Researcher: What are we starting from, and how does it sit on the target?

Modeller: The target is a DUF2505 domain-containing protein from Corynebacterium, possibly one domain of it. The binder is a small helical minibinder.

Target sequence: MHFDITYTYPADIQRVLAMLADKEYRRIRMGNHVEFGALTSHMEGEDTVVISEMTPAESAVPEFARKIVAKGARVFVTERVAAVGDNAGRVVMSVTAKGVPVSADVTINLEGHGNSTTATVAGSFGINVPLVGRAIESKLSPQLNRCGVYESRAALTYLENHK

Starting binder sequence: MFDLTREELKEMKKEFEKFMEEFENMDPDDIDSEDNAIGYPFVTMVFITPIMSELIEELLESE

Folding the sequences together gives this model.
């Protein structure tokens, strides 16, 4: 399933790129809904690569699903954060998992507009289950399209603490 | 894959369908600030729905 989202960050491009390169931003973005295994960052040339290993927090899983989720599912998110010239940036994100039939690939293009930064997201998300996966994917679209609201709010929280 | 009876799977499927209806219609503006994080939809999309999709597919194949 392909998706496209546009949202804004309430800061200039340089502050946004610094935030996205900070591995600790993922703790704010994800909230109390996940537990981190590895959360690391390193440089590749001038780009920052952030790697997050996550499992769901027990409190974030509805009771009916706790037994099936608790059996060791792990998800890895890799984000490559790059500046593009003086007034733009890009994040290339991939989501992979072991024991969970899910994948996603996302490109976020950032453009600075003074004290605001516009993010344009294009991606694909797949539940790799032949028949049922496609039916379920279509039900996820509304919340996928709303992820920009969550991201903008997490950024506001981060930026208040990193003046 | 899991030690669940066919009836347990059918009941889980019913609960999952109710959950998905609520999830589809959730408005970020209605979520309390502590729960208002991208982690909320992430857990559903990346953990719950893929695993439930496998279980429902198995249920349908066992007609």
């Amino acid at each position: 399933m392909h998706f496209d989202i546009t949202y804004t960050y309430p800061a200039d491009i340089q502050r946004v790129l610094a935030m996205l390169a900070d591995k600790e931003y993922r703790r704010i973005r994800m909230g109390n809904h996940v537990e981190f295994g590895a959360l690391t960052s390193h440089m590749e040339g001038e780009d920052t690569v952030v790697i997050s290993e996550m499992t769901p927090a027990e409190s974030a899983v509805p009771e009916f699903a706790r037994k099936i989720v608790a059996k060791g599912a792990r998800v890895f998110v890799t984000e490559r954060v790059a500046a593009v010239g003086d007034n733009a940036g890009r994040v290339v994100m991939s989501v992979t998992a072991k024991g969970v039939p899910v994948s996603a690939d996302v490109t976020i293009n950032l453009e600075g507009h003074g004290n605001s930064t516009t993010a344009t997201v294009a991606g694909s998300f797949g539940i790799n289950v032949p028949l049922v996966g496609r039916a379920i994917e279509s039900k996820l679209s509304p919340q996928l399209n709303r992820c920009g609201v969550y991201e903008s709010r997490a950024a506001l929280t981060y930026l208040e603490n990193h003046k | 894959m899991f030690d669940l009876t066919r009836e347990e799977l059918k009941e889980m499927k019913k609960e999952f369908e109710k959950f998905m209806e609520e999830f589809e219609n959730m408005d970020p503006d209605d979520i309390d600030s502590e729960d208002n994080a991208i982690g909320y939809p992430f857990v559903t999309m990346v953990f719950i729905t893929p695993i439930m999709s496998e279980l429902i597919e198995e249920l349908l194949e066992s007609e």

Modeller: The binder's long third helix carries most of the interface. Its F47 lies against target T55, P56, A73, R74 and V75, and its P50 against V100, P101, V102 and I127. In the first helix, F16 and F19 meet target F64. Near the second helix, D29 pairs its charge with target R153. Structures and binding verdicts alike are computed from modelled interfaces; nothing here is measured.

Researcher: Say we engineer F16->A, P28->A, F47->W and P50->I into the binder. Gain, loss, or no real change in binding?

Modeller: A large predicted loss, so the current lead stays as it was. In the lead, F16 touches target F64 and I136, while P28 rests on R146 and Y150 and its backbone hydrogen-bonds to R153. F47 and P50 hold the greasy patches I described. The model gives this mutant no pose it trusts, so the new contacts can't be read. Cutting F16 down to alanine probably sacrifices greasy surface, but the four mutations arrive together and none can be blamed alone.

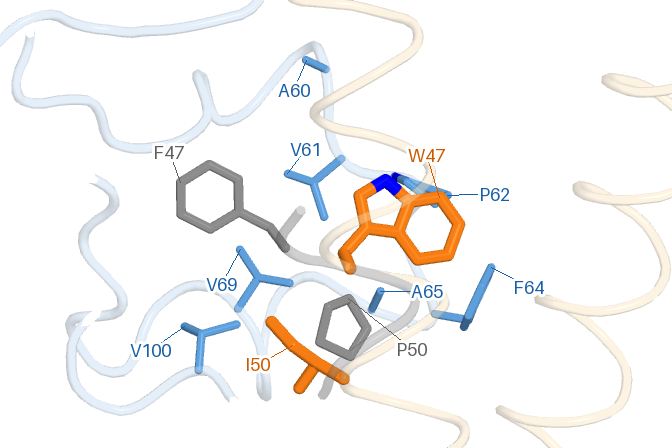
F47->W and P50->I laid onto the earlier pose, with old side chains gray, new ones orange, and target A60, V61, P62, F64, A65, V69 and V100 blue. These views use one predicted model apiece and draw its polar contacts as dashes; a bond that most other predictions lack is treated as absent in the text.

Researcher: Does I51->A render the binder less effective at binding the target?

Modeller: No, it is predicted to be about equally effective, and the current lead is kept. I51, in the third helix, touches target I68, V69 and V100; A51 keeps only I68. Nearby, P50 lets go of V100, and further off F2 loses K71 and E24 loses K139. Those losses would suggest a penalty, and the contacts don't explain why none is predicted. The plain reading is that this position tolerates a smaller side chain.

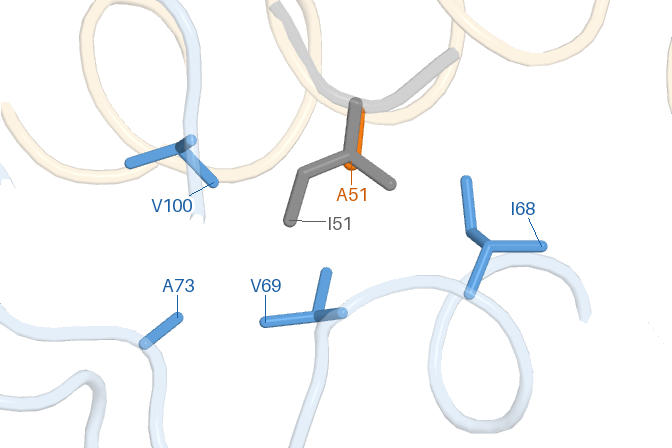
I51->A beside target I68, V69, A73 and V100.

Researcher: Hey, E15->M, I48->L, P50->M and S53->M together: good idea or bad idea for binding?

Modeller: Bad idea; predicted binding drops a long way, and the current lead stands. Before the change, E15 lies against target F64, I48 against P62, P50 against the V100 to V102 stretch and I127, and S53 against V129. Again there is no trustworthy pose for the mutant. Methionine is much larger than serine, so crowding near V129 is one possible cause, but the set doesn't separate it from the other three mutations.

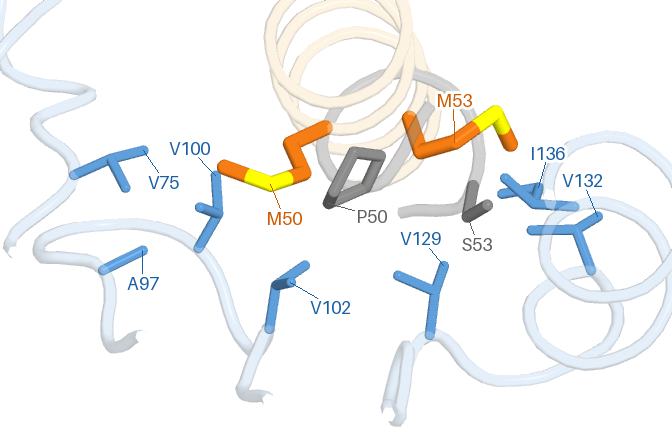
P50->M and S53->M near target V75, A97, V100, V102, V129, V132 and I136.

Researcher: Give a verdict on F16->V, M26->Q, P28->S and M45->I: tighter, looser, or same binding?

Modeller: Much looser, by prediction, so nothing is carried forward. F16 starts against target F64 and I136, and M45 against F125, L140 and L144. M26 contributes backbone hydrogen bonds to Q143 and R146, and P28 sits by R146 and Y150 with its backbone bonded to R153. The mutant's pose is too uncertain to show what replaces these. Valine lacks the aromatic ring of F16, which may weaken the contact with F64, though the blame is shared among four mutations.

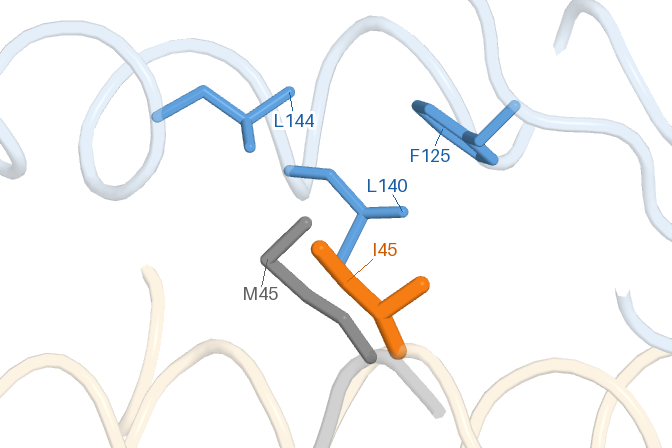
M45->I beside target F125, L140 and L144.

Researcher: If we make V43->Y, do we lose affinity?

Modeller: Yes, predicted affinity falls, plainly though not drastically, and the current lead keeps V43. That valine touches target H33 and P56. Y43 keeps both and adds A60 and V61, so its own contacts improve. The cost shows up elsewhere: D35 loses its backbone hydrogen bond to H33, I38 loses M30, and F47 loses R74. As this is a single mutation, the drop belongs to it. Tyrosine's bulk probably disturbs its neighbours more than its extra contacts repay.

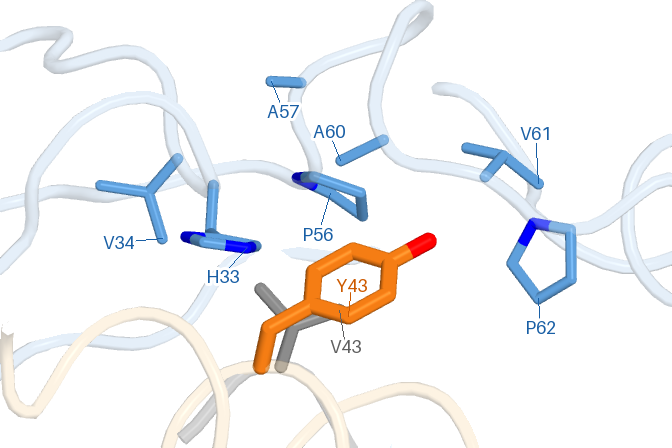
V43->Y among target H33, V34, P56, A57, A60, V61 and P62.

Researcher: Say we engineer M12->I, I38->M, M45->S and E57->K into the binder. Gain, loss, or no real change?

Modeller: No real change is predicted, and the current lead stays. I12 touches target I68 just as M12 did. M38 keeps I38's contacts and adds E151. S45 gives up L144, and K57 gives up the side-chain hydrogen bonds that E57 makes to the backbone of L131 and V132. In return, the backbones of N36 and G39 gain hydrogen bonds to R153 and M30. Gains and losses may simply offset each other; the set can't show whether any one mutation helps.

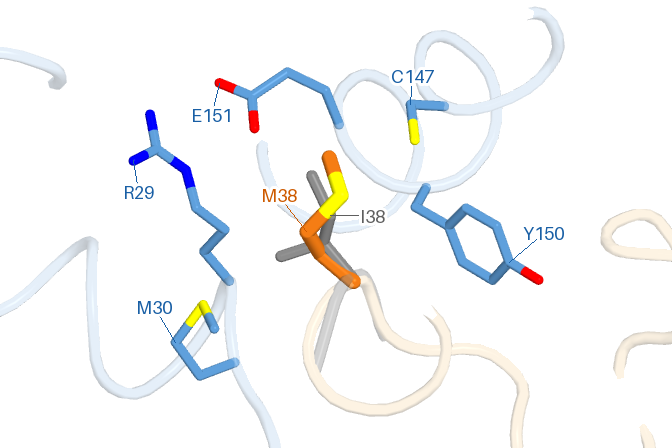
I38->M beside target R29, M30, C147, Y150 and E151.

Researcher: Do D35->N, A37->G, P41->M and S53->A render the binder less effective?

Modeller: No, more effective, by a plain predicted margin. This mutant becomes the current lead, carrying N35, G37, M41 and A53. P41 touched only target Y150; M41 also reaches Q143, L144 and C147. A53 still meets V129. On the debit side, N35 lacks D35's backbone hydrogen bond to H33, and G37 just grazes Y150 where A37 had brushed several residues. Methionine's longer greasy side chain may account for some of the gain, but the four mutations were not separated.

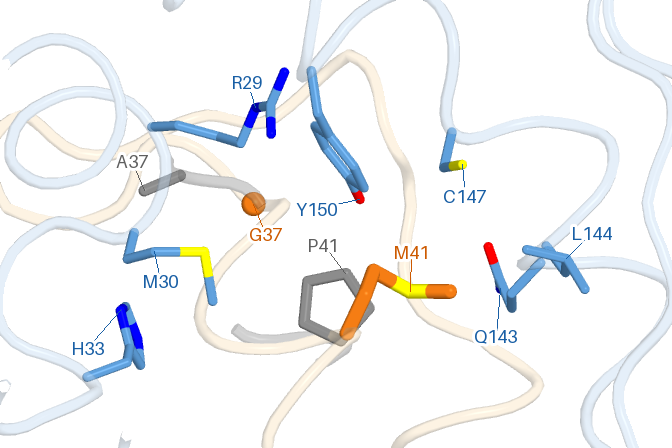
P41->M and A37->G near target R29, M30, H33, Q143, L144, C147 and Y150.

Researcher: On that lead, M12->I by itself: good idea or bad idea for binding?

Modeller: Good idea; predicted affinity rises plainly, and I12 joins the current lead. Its direct contact is unchanged, since both side chains rest on target I68. The difference appears in the second helix, where I31 and D32 now touch Y150 and D32 forms a salt bridge with R153. Against that, P28 loses its backbone hydrogen bond to R153, M26 its contact with Q143, and L55 its contact with I68. The new charge pairing may help, but how residue 12 brings it about isn't clear from the contacts.

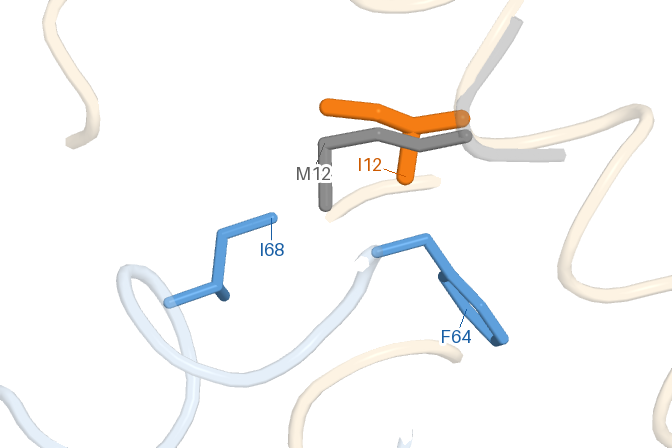
M12->I beside target F64 and I68.

Researcher: Give a verdict on I12->V, F19->L, D32->E and N36->Q: tighter, looser, or same?

Modeller: Much looser, by prediction; the current lead keeps all four original residues. V12 leaves target I68 for F64. F19 had touched P62 and F64, but L19 holds no lasting contact. E32 merely grazes R153, without D32's salt bridge, and Q36 trades N36's hydrogen bond to H33 for one to Y150. F16 and E15 also come away from F64. Losing an aromatic ring at position 19 could weaken this patch, but the mutations came as a group.

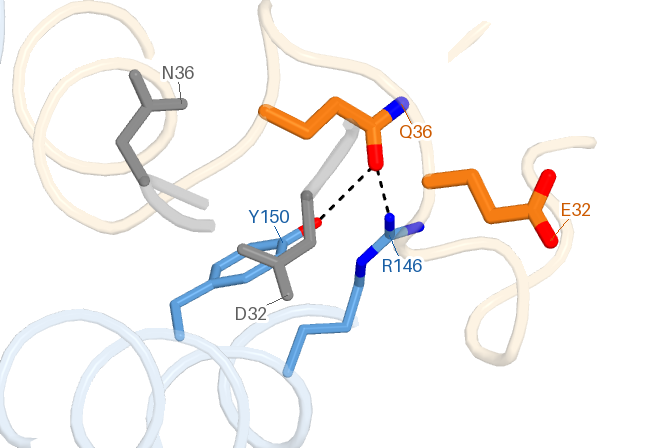
N36->Q and D32->E near target R146 and Y150, with the old binder laid onto the new pose.

Researcher: If we make F47->K, do we lose affinity?

Modeller: Yes, predicted affinity falls sharply, and the current lead keeps F47. The phenylalanine lies across target T55, P56, A73, R74 and V75. With lysine there, the model finds no pose it can stand behind, so the replacement contacts are unknown. This mutation acts alone, so the loss is its own. A positive charge is a poor substitute for a greasy ring, and it would also be near the like charge of R74.

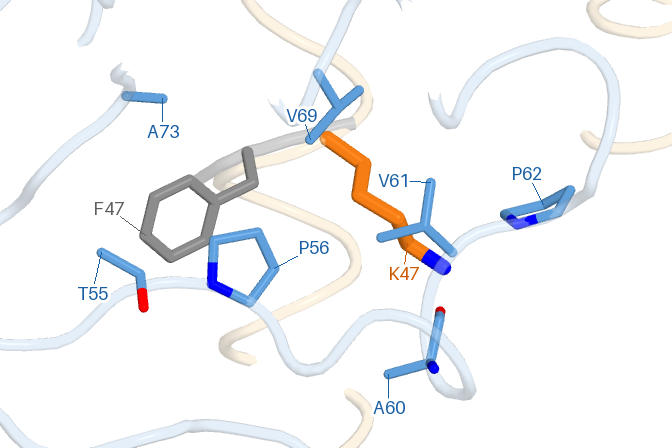
F47->K laid onto the earlier pose, with target T55, P56, A60, P62, V61, V69 and A73.

Researcher: Say we engineer E24->I, F42->W, I51->Q and E57->D into the binder. Gain, loss, or no real change?

Modeller: A large predicted loss, so the current lead is unchanged. E24 makes a salt bridge with target K139 and a backbone hydrogen bond to Q143; I24 touches both residues but makes neither bond. W42 gives up nothing and adds V75 and V95. Q51 loses I68, while D57 keeps every contact E57 had. Isoleucine has no charge to offer K139, which is a likely weakness, but the group doesn't prove it decisive.

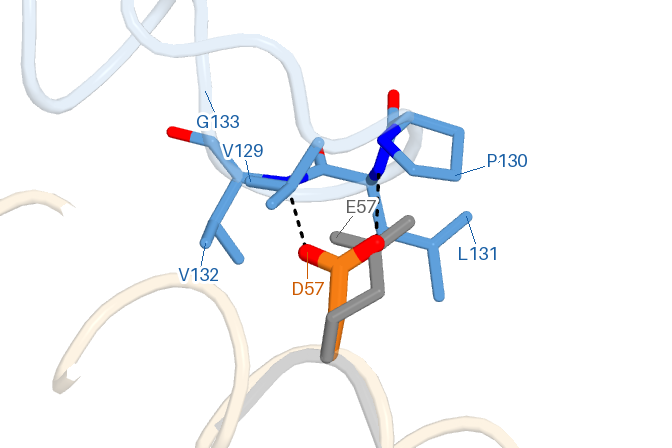
E57->D beside target V129, P130, L131, V132 and G133.

Researcher: Do M26->Q, N36->S, I51->V and L60->F render the binder less effective?

Modeller: Yes, plainly less effective by prediction, and none is carried forward. Q26 swaps M26's backbone hydrogen bond to target Q143 for contact with R146. S36 bonds to H33 through its backbone, where N36 used its side chain and also touched G31. V51 loses V100, and F60 gains a firmer hold on V132. Meanwhile D32 drops Y150 and its salt bridge with R153. That lost charge pairing may contribute, though no single mutation can be held responsible.

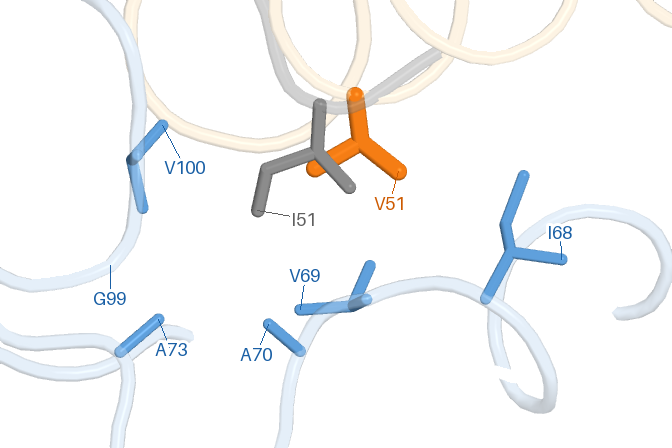
I51->V near target I68, V69, A70, A73, G99 and V100.

Researcher: Hey, D27->E: good idea or bad idea for binding?

Modeller: Neither, really; predicted binding holds steady, and the current lead keeps D27. The aspartate has no lasting contact with the target, whereas E27 forms a salt bridge with target R146. That looks like an improvement, yet none is predicted. Charged groups must shed some water to pair, so the benefit may be largely cancelled.

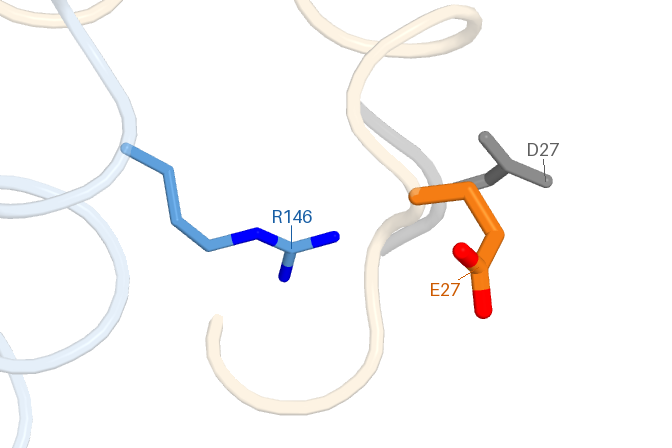
D27->E beside target R146.

Researcher: Give a verdict on E15->Y, I31->L, Y40->W and E57->F: tighter, looser, or same?

Modeller: Looser, by a plain predicted margin, so the current lead stays. Y15 still touches target F64 and W40 still touches H33. L31, however, loses Y150, and D32 again loses Y150 and its salt bridge with R153. F57 rests on V129, P130 and V132 but loses E57's hydrogen bonds to the backbone of L131 and V132. Phenylalanine's side chain can't make such bonds, a plausible part of the cost, though not one this group isolates.

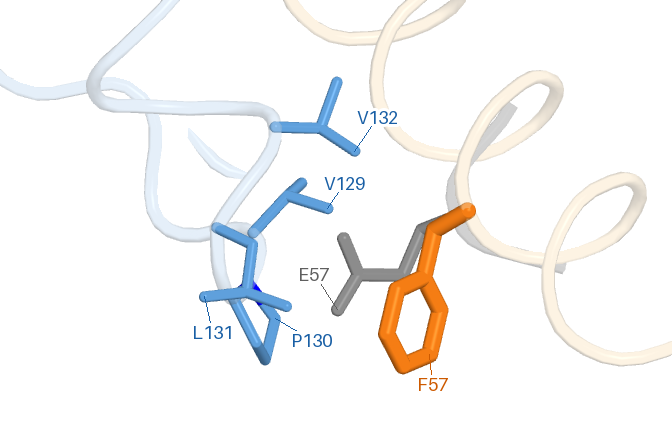
E57->F beside target V129, P130, L131 and V132.

Researcher: If we make E24->D, F47->H, E54->M and E57->F, do we lose affinity?

Modeller: Yes, predicted affinity falls plainly, and the current lead is retained. D24 hydrogen-bonds to target Q143 but loses K139 and its salt bridge. H47 keeps P56 and V75 but gives up T55, A73 and R74. M54 stays on P101, and F57 again lacks the hydrogen bonds of E57. D29 also loses its salt bridge with R153. Histidine is smaller and more polar than phenylalanine, so it probably suits the greasy patch less well, but the loss is shared.

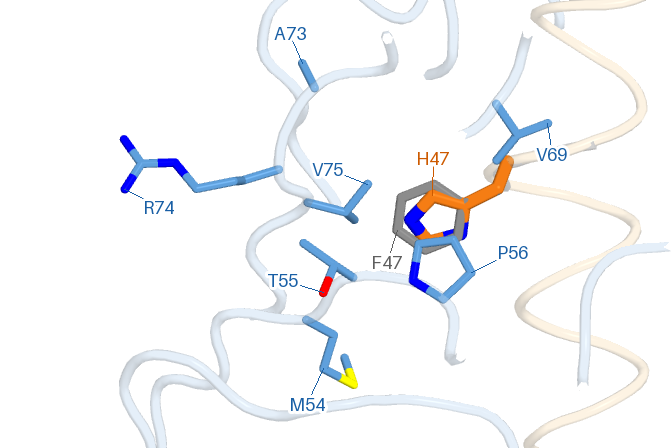
F47->H among target M54, T55, P56, V69, A73, R74 and V75.

Researcher: Say we engineer I38->M, Y40->F, I51->R and E57->A into the binder. Gain, loss, or no real change?

Modeller: No real change is predicted, so the current lead stands. M38 keeps I38's contacts and adds target C147. F40 still rests on H33 without tyrosine's hydroxyl. R51 loses V69 but hydrogen-bonds to the backbone of I68. A57 only skims V129 and V132, without E57's hydrogen bonds. The new bond at 51 may offset those lost at 57, though the group can't confirm it.

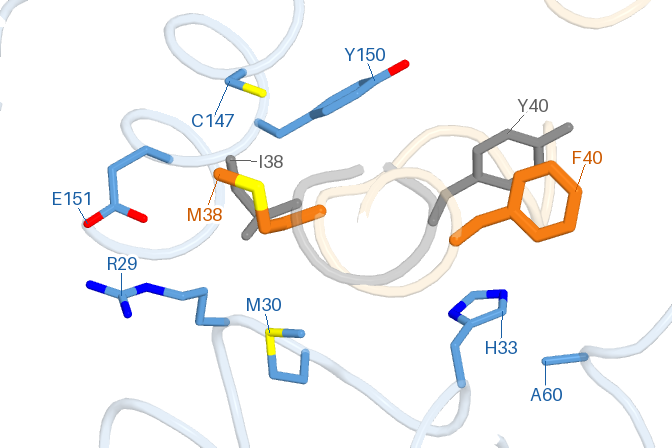
I38->M and Y40->F near target R29, M30, H33, A60, C147, Y150 and E151.

Researcher: Where does that leave the lead?

Modeller: The overall best is the mutant that added I12 to N35, G37, M41 and A53. It is predicted to bind far better than the starting design, and its modelled interface is confident.

Final binder sequence: MFDLTREELKEIKKEFEKFMEEFENMDPDDIDSENNGIGYMFVTMVFITPIMAELIEELLESE

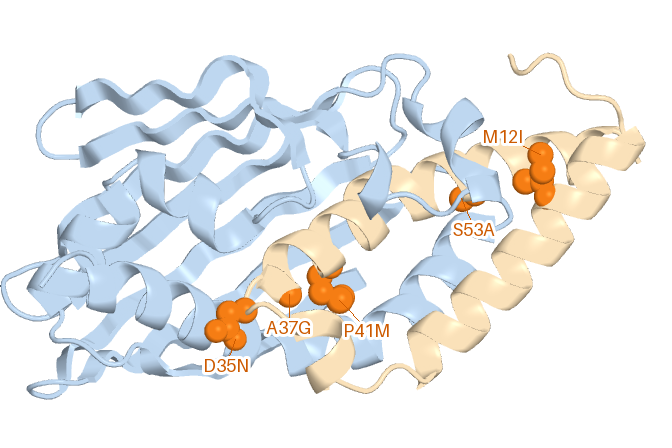
The whole final complex, target pale blue and binder pale orange, with the side chains that differ from the start as orange spheres.

Researcher: So what does this target want from a binder?

Modeller: The predictions favor a greasy third helix with an aromatic residue at 47. Lysine there is costly on its own, and tryptophan and histidine appear only in losing groups. Position 43 favors compact valine over tyrosine. Position 12 favors isoleucine over methionine in the improved design, even though both touch target I68.

Keeping F16, F19 and P50 is prudent, since every group that changed them lost heavily, but none was tested alone. The same caution covers E24, whose negative charge pairs with target K139, and D32, whose charge pairs with R153. M41 offers greasy reach towards Q143 and Y150, within a group that gained.

Position 51 is more forgiving: alanine alone costs nothing, and arginine sits in a neutral group, though glutamine and valine appear in losing ones. E57's hydrogen bonds look useful but not essential, since lysine and alanine there both came in neutral groups. What the predictions advise against is charge at 47, bulk at 43, and counting on an added salt bridge, such as E27 with target R146, to improve binding by itself.